A nanobody against a bacterial thioredoxin family protein

The starting design is a nanobody set against a bacterial thioredoxin family protein, mainly through its CDR2 and CDR3 loops. All structures and outcomes here come from a prediction model, and none is measured in an assay.

Target: MSLAVIKFSSEECGICHKMSFYDKKVAEELGLEFIDVKMQDTTAYRKYRKILLTQYPDKSEMGWPTYIICNSPEGEFQIVGEVKGGHPKGEFRSRLQEVLDSTGNQN

Starting design: DVQLVESGGGVVQPGGSLRLSCVASGYTFSILFMGWYRQAPGKEREKVAHIYRAGITSYADSAKGRFTISRDESKNTVYLQMNSLRPEDTAAYYCRAYSSKLPKDYWGQGTLVTVSS

Residues are numbered sequentially along each chain, not by an antibody scheme. CDR2 lies along the target's N-terminal strand and reaches a hydrophobic patch of L3, V80 and L100. CDR1 and CDR3 meet two target helices, one bearing E29 and L30, the other R93, Q97 and D101. Below, changed residues are the binder's and their contacts are the target's. The starting design is the first lead.

1. Q: A54, in CDR2, rests against D101, S102 and T103. What does A54L do? A: It is predicted to impair binding. The model cannot place the design reliably, perhaps because leucine crowds the end of the target's helix.

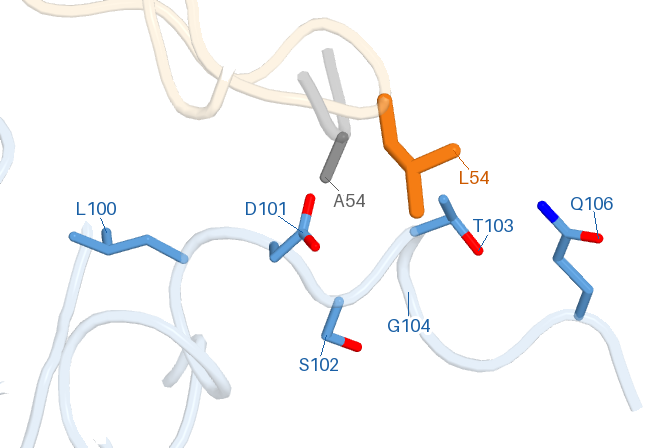
A54L overlaid on the lead's pose near target D101, S102 and T103, with the old side chain gray, the new one orange and the target blue. The close-ups each come from a single predicted structure, whose polar contacts are dashed; a bond that most other predictions lack is treated as absent in the text.

2. Q: Y52, in CDR2, lies against L3 and L100 and hydrogen-bonds to the backbone of L30 and G31. How does Y52L fare? A: It comes out behind in the prediction, with an uncertain pose. Leucine is hydrophobic but probably cannot replace a ring that also delivers a hydroxyl.

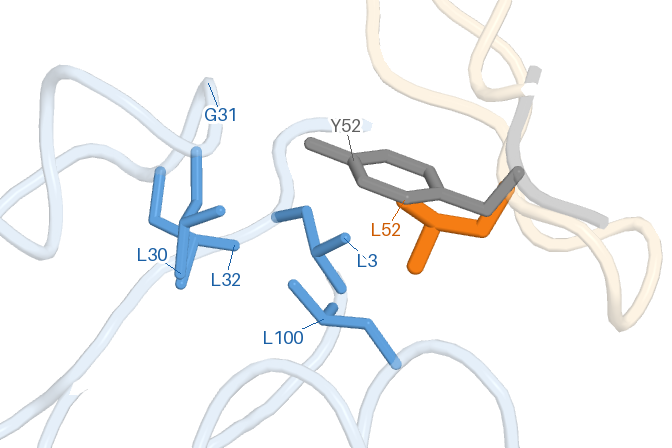
Y52L overlaid on the lead's pose, near target L3, L30, G31 and L100.

3. Q: Next to Y52, R53 forms a salt bridge with D101. What about Y52F/R53M? A: The design is less likely to bind, by the model, and finds no dependable placement. The hydroxyl and the positive charge disappear together, so either loss could be responsible.

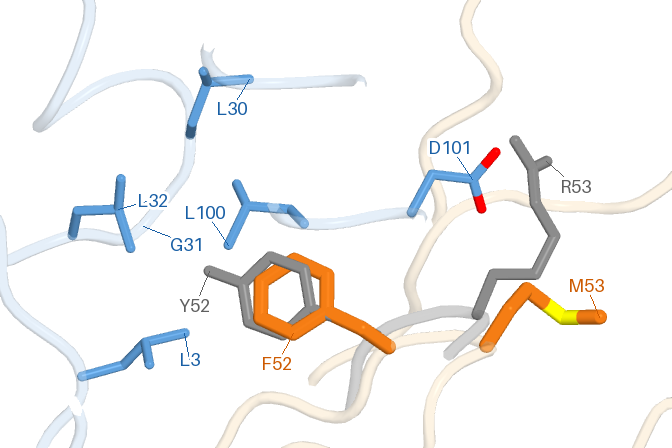
Y52F/R53M overlaid on the lead's pose, near target L30, G31 and D101.

4. Q: Y52F/R53D changes the same backbone-bonding tyrosine and salt-bridging arginine. What follows? A: Predicted binding is weaker, and the pose is unresolved. Aspartate may repel D101, though the missing hydroxyl could also explain it.

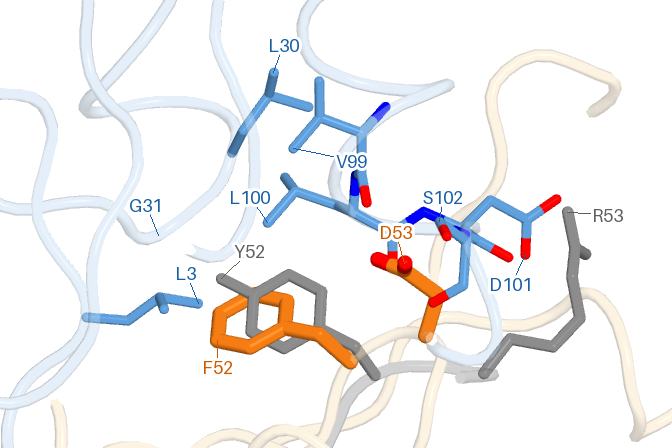
Y52F/R53D overlaid on the lead's pose, near target L30, G31 and D101.

5. Q: Y52M puts a flexible side chain where the ring meets L3 and L100. How does it compare? A: It is inferior by the score, with no trustworthy pose. Methionine presumably cannot supply tyrosine's backbone hydrogen bonds.

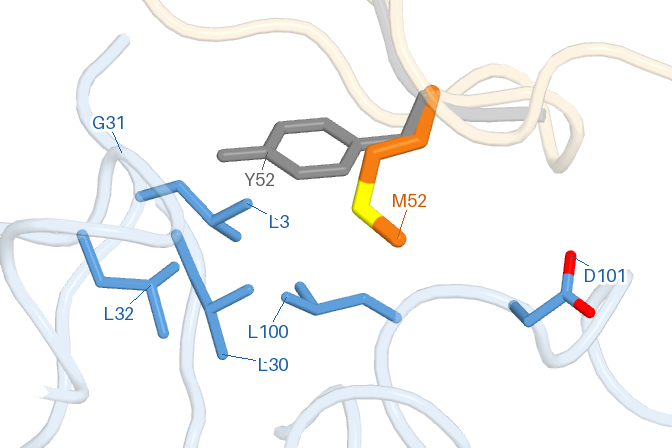
Y52M overlaid on the lead's pose, near target L3, L30, G31 and L100.

6. Q: I56, in CDR2, nestles against L3 and V80. What does I56T bring? A: It falls behind in the prediction, and its placement is doubtful. A smaller, polar side chain likely covers this hydrophobic patch poorly.

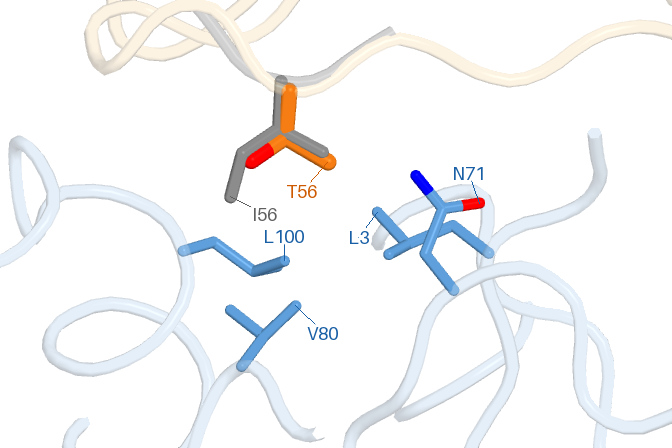
I56T overlaid on the lead's pose, near target L3, V80 and L100.

7. Q: S100, in CDR3, only grazes Q97. What happens with S100L? A: The model finds binding less likely and settles on no pose. So light a contact does not explain the result.

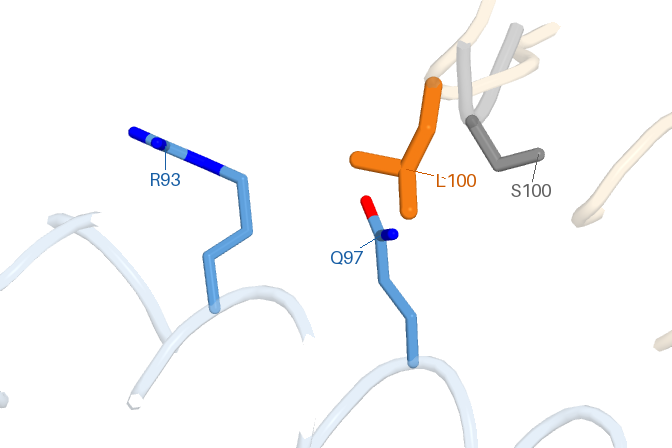
S100L overlaid on the lead's pose, near target R93 and Q97.

8. Q: In CDR2, I56 touches L3 and V80, while T57 brushes N71. How does I56L/T57V do? A: It comes out ahead in the prediction and becomes the current lead. L56 lies against L3, and V57 still only brushes N71. These contacts do not explain the gain, and neither change can be credited alone.

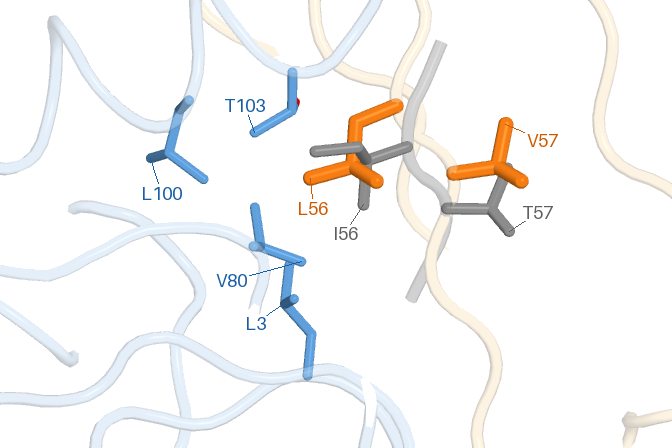
I56L/T57V near target L3, V80 and L100.

9. Q: F33, in CDR1, covers L30 and G31. What is the effect of F33K? A: Predicted binding is much weaker, and the model is unsure where the design sits. A charged side chain probably suits this nonpolar contact badly.

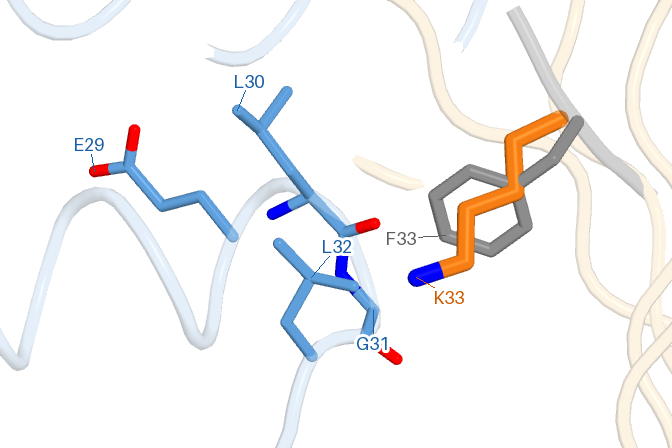
F33K overlaid on the lead's pose, near target L30 and G31.

10. Q: Y59, in CDR2, has a backbone hydrogen bond with S2, and Y98, in CDR3, leans on E29 and L30. What about Y59F/Y98L? A: The design is far inferior by the score and has no reliable pose. Losing the ring at 98 is a plausible cause, but the two changes are not separated.

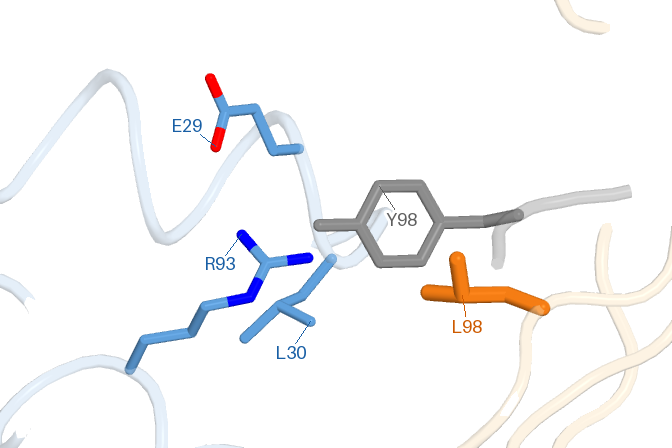
The Y98L change near target E29, L30 and R93.

11. Q: H50, in CDR2, sits against G31. How does H50L fare? A: It is predicted to improve binding greatly and becomes the current lead, keeping I56L/T57V. L50 touches the same glycine. A nonpolar side chain may be easier to bury there than histidine, whose ring nitrogens need hydrogen-bond partners.

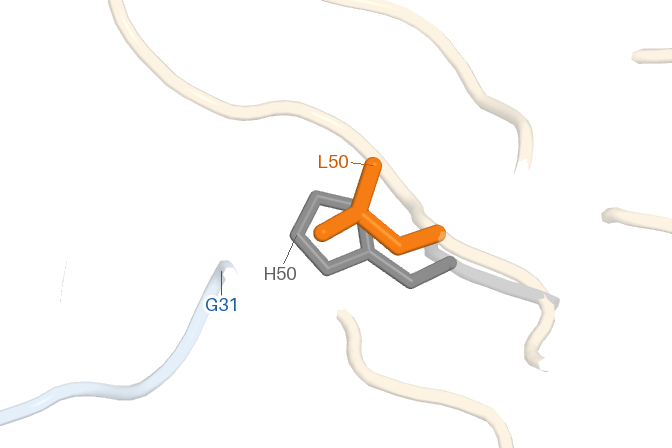
H50L beside target G31.

12. Q: In the current lead, Y98 contacts E29 and L30 and hydrogen-bonds to E29 and Q97. What does Y98F do? A: It comes out far behind in the prediction. F98 still meets L30 but makes neither hydrogen bond, which suggests that the hydroxyl matters.

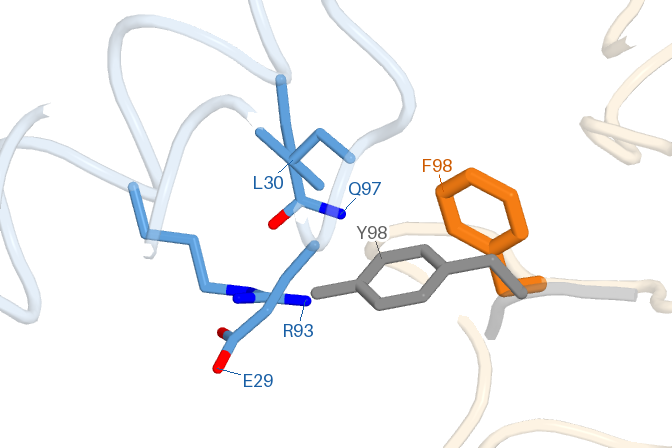
Y98F near target E29, L30 and Q97.

13. Q: G55, in CDR2, has no lasting contact with the target. What comes of G55A? A: The design is much less likely to bind, by the model, and its pose is uncertain. Contacts offer no explanation, but the loop may need backbone angles that glycine adopts most easily.

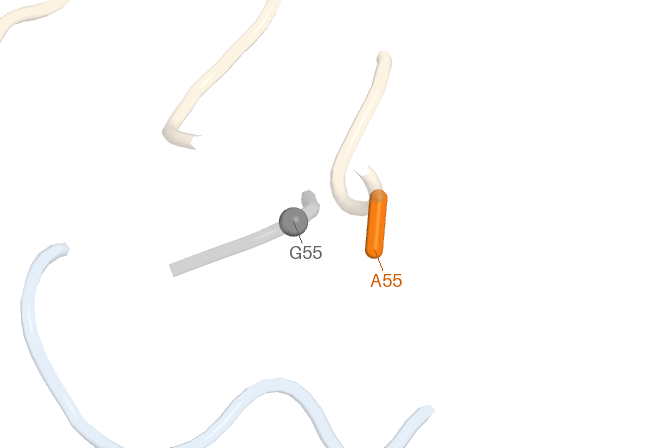
G55A overlaid on the lead's pose, with no target residue close enough to draw.

14. Q: L56 now lies against L3, V80 and L100. How does L56P compare? A: It is predicted to impair binding severely, and no placement is convincing. Proline has less reach into the patch and may also distort the loop.

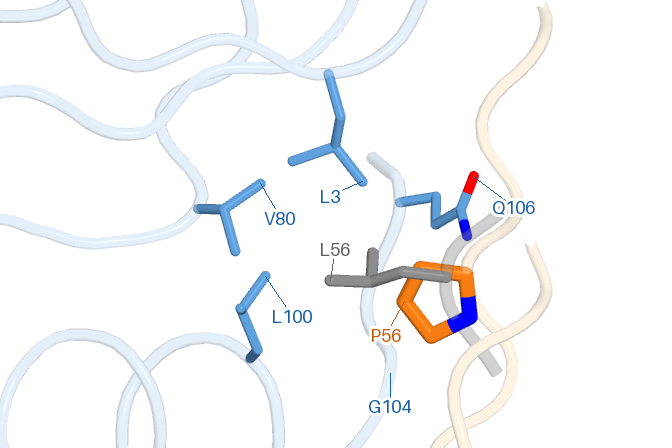
L56P overlaid on the lead's pose, near target L3, V80 and L100.

15. Q: P103, in CDR3, rests against R93. What happens with P103W? A: The design is superior by the score, so P103W joins the earlier changes in the current lead. W103 covers both G90 and R93, while binder Y98 gains a hydrogen bond to R93 and binder S100 a backbone one to Q97. The broad indole probably fits the helix face exposed at glycine and may help seat the loop.

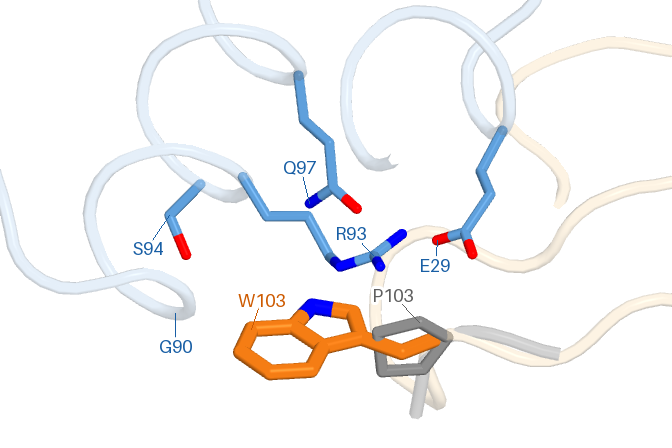
P103W near target G90, R93 and Q97.

16. Q: Y98 now touches L30 and hydrogen-bonds to R93 and Q97. What about Y98Q? A: Predicted binding is far weaker, without a dependable pose. Glutamine can form hydrogen bonds, but seems to lack the rigid ring that positions them and covers L30.

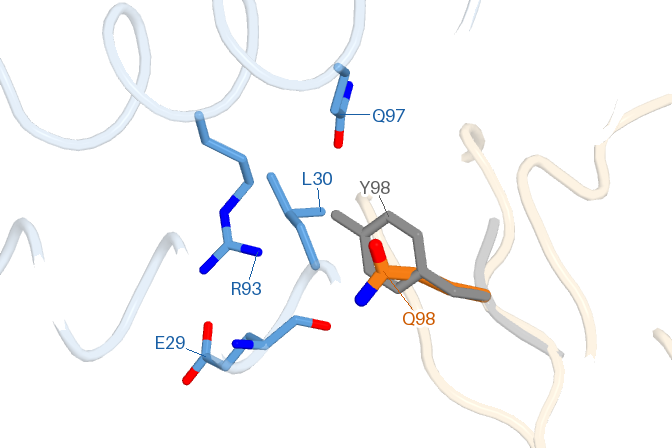
Y98Q overlaid on the lead's pose, near target L30, R93 and Q97.

17. Q: L50 meets G31, while Y52 contacts L3 and L100 and bonds to the L30 backbone. What does L50I/Y52P do? A: It lands far behind in the prediction, with its placement in doubt. Losing tyrosine could be enough, so isoleucine at 50 cannot be judged separately.

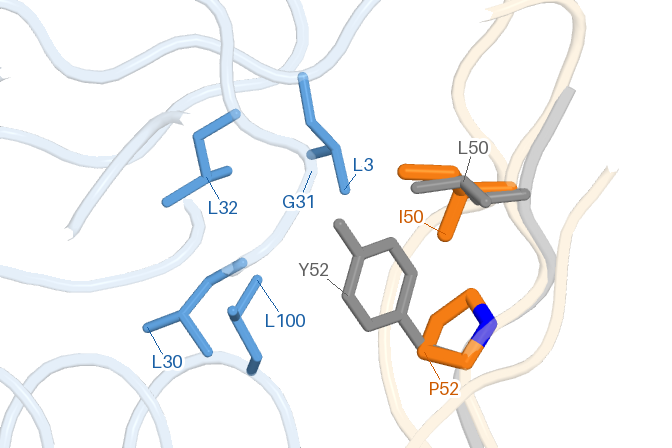
L50I/Y52P overlaid on the lead's pose, near target L3, L30, G31 and L100.

18. Q: Y98S puts a short, hydroxyl-bearing side chain where tyrosine meets L30, R93 and Q97. How does it fare? A: By the model, it is far less likely to bind. S98 holds no consistent contact, binder L32 loses D101, and binder S100 loses its bond to Q97. The hydroxyl apparently needs the ring's reach.

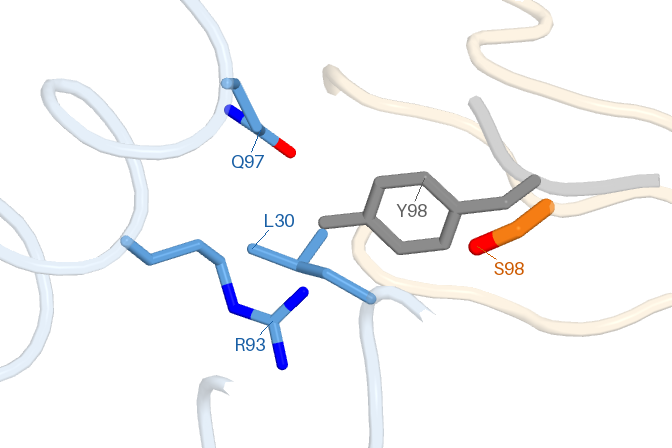
Y98S near target L30, R93 and Q97.

19. Q: Y52 still touches L3 and L100 and bonds to the L30 backbone. What does Y52M do in the current lead? A: It is far inferior by the score. M52 keeps both leucine contacts but lacks the hydrogen bond, and binder L56 loses L100. Hydrophobic contact alone appears insufficient here.

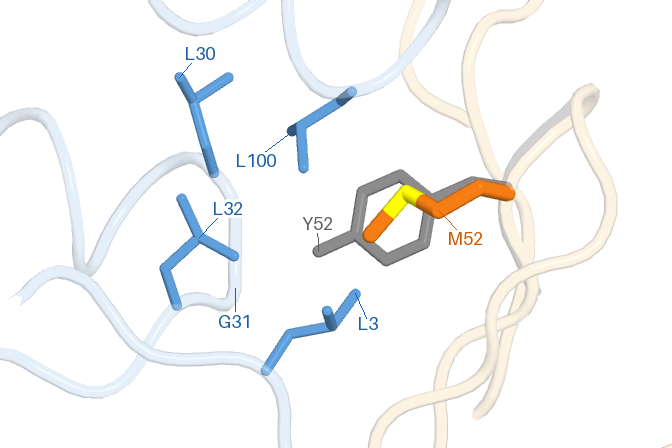
Y52M near target L3, L30 and L100.

The best design overall is design 15, carrying H50L/I56L/T57V/P103W. Its predicted binding is far stronger than the starting design's, and the model is confident of its interface.

Final design: DVQLVESGGGVVQPGGSLRLSCVASGYTFSILFMGWYRQAPGKEREKVALIYRAGLVSYADSAKGRFTISRDESKNTVYLQMNSLRPEDTAAYYCRAYSSKLWKDYWGQGTLVTVSS

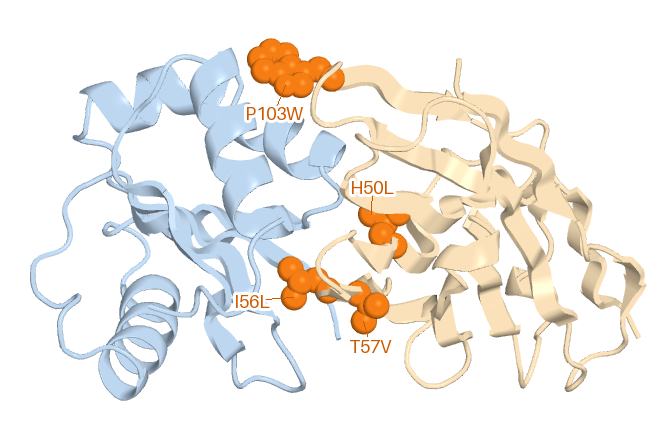
The whole final complex, with the target pale blue, the binder pale orange and side chains that differ from the start as orange spheres.

For this target, the predictions favor tyrosines at binder positions 52 and 98, each combining hydrophobic contact with hydrogen bonding. Y52 links target L3 and L100 to the L30 backbone, and Y98 links target L30 to R93 and Q97. Around them, the model prefers nonpolar side chains: F33 on target L30, L50 on G31, L56 on the L3, V80 and L100 patch, and W103 on G90 and R93. L56 and V57 are supported only as a pair.

Polar contacts complete the modelled interface, though their separate contributions are untested. Binder R53 pairs with target D101 and framework K47 with E33, while binder S58, Y59 and R96 bond to the target backbone at L3, M1 and E29.

The predictions argue against replacing either key tyrosine, putting lysine at 33, using threonine or proline at 56, or enlarging the binder's A54, G55 or S100.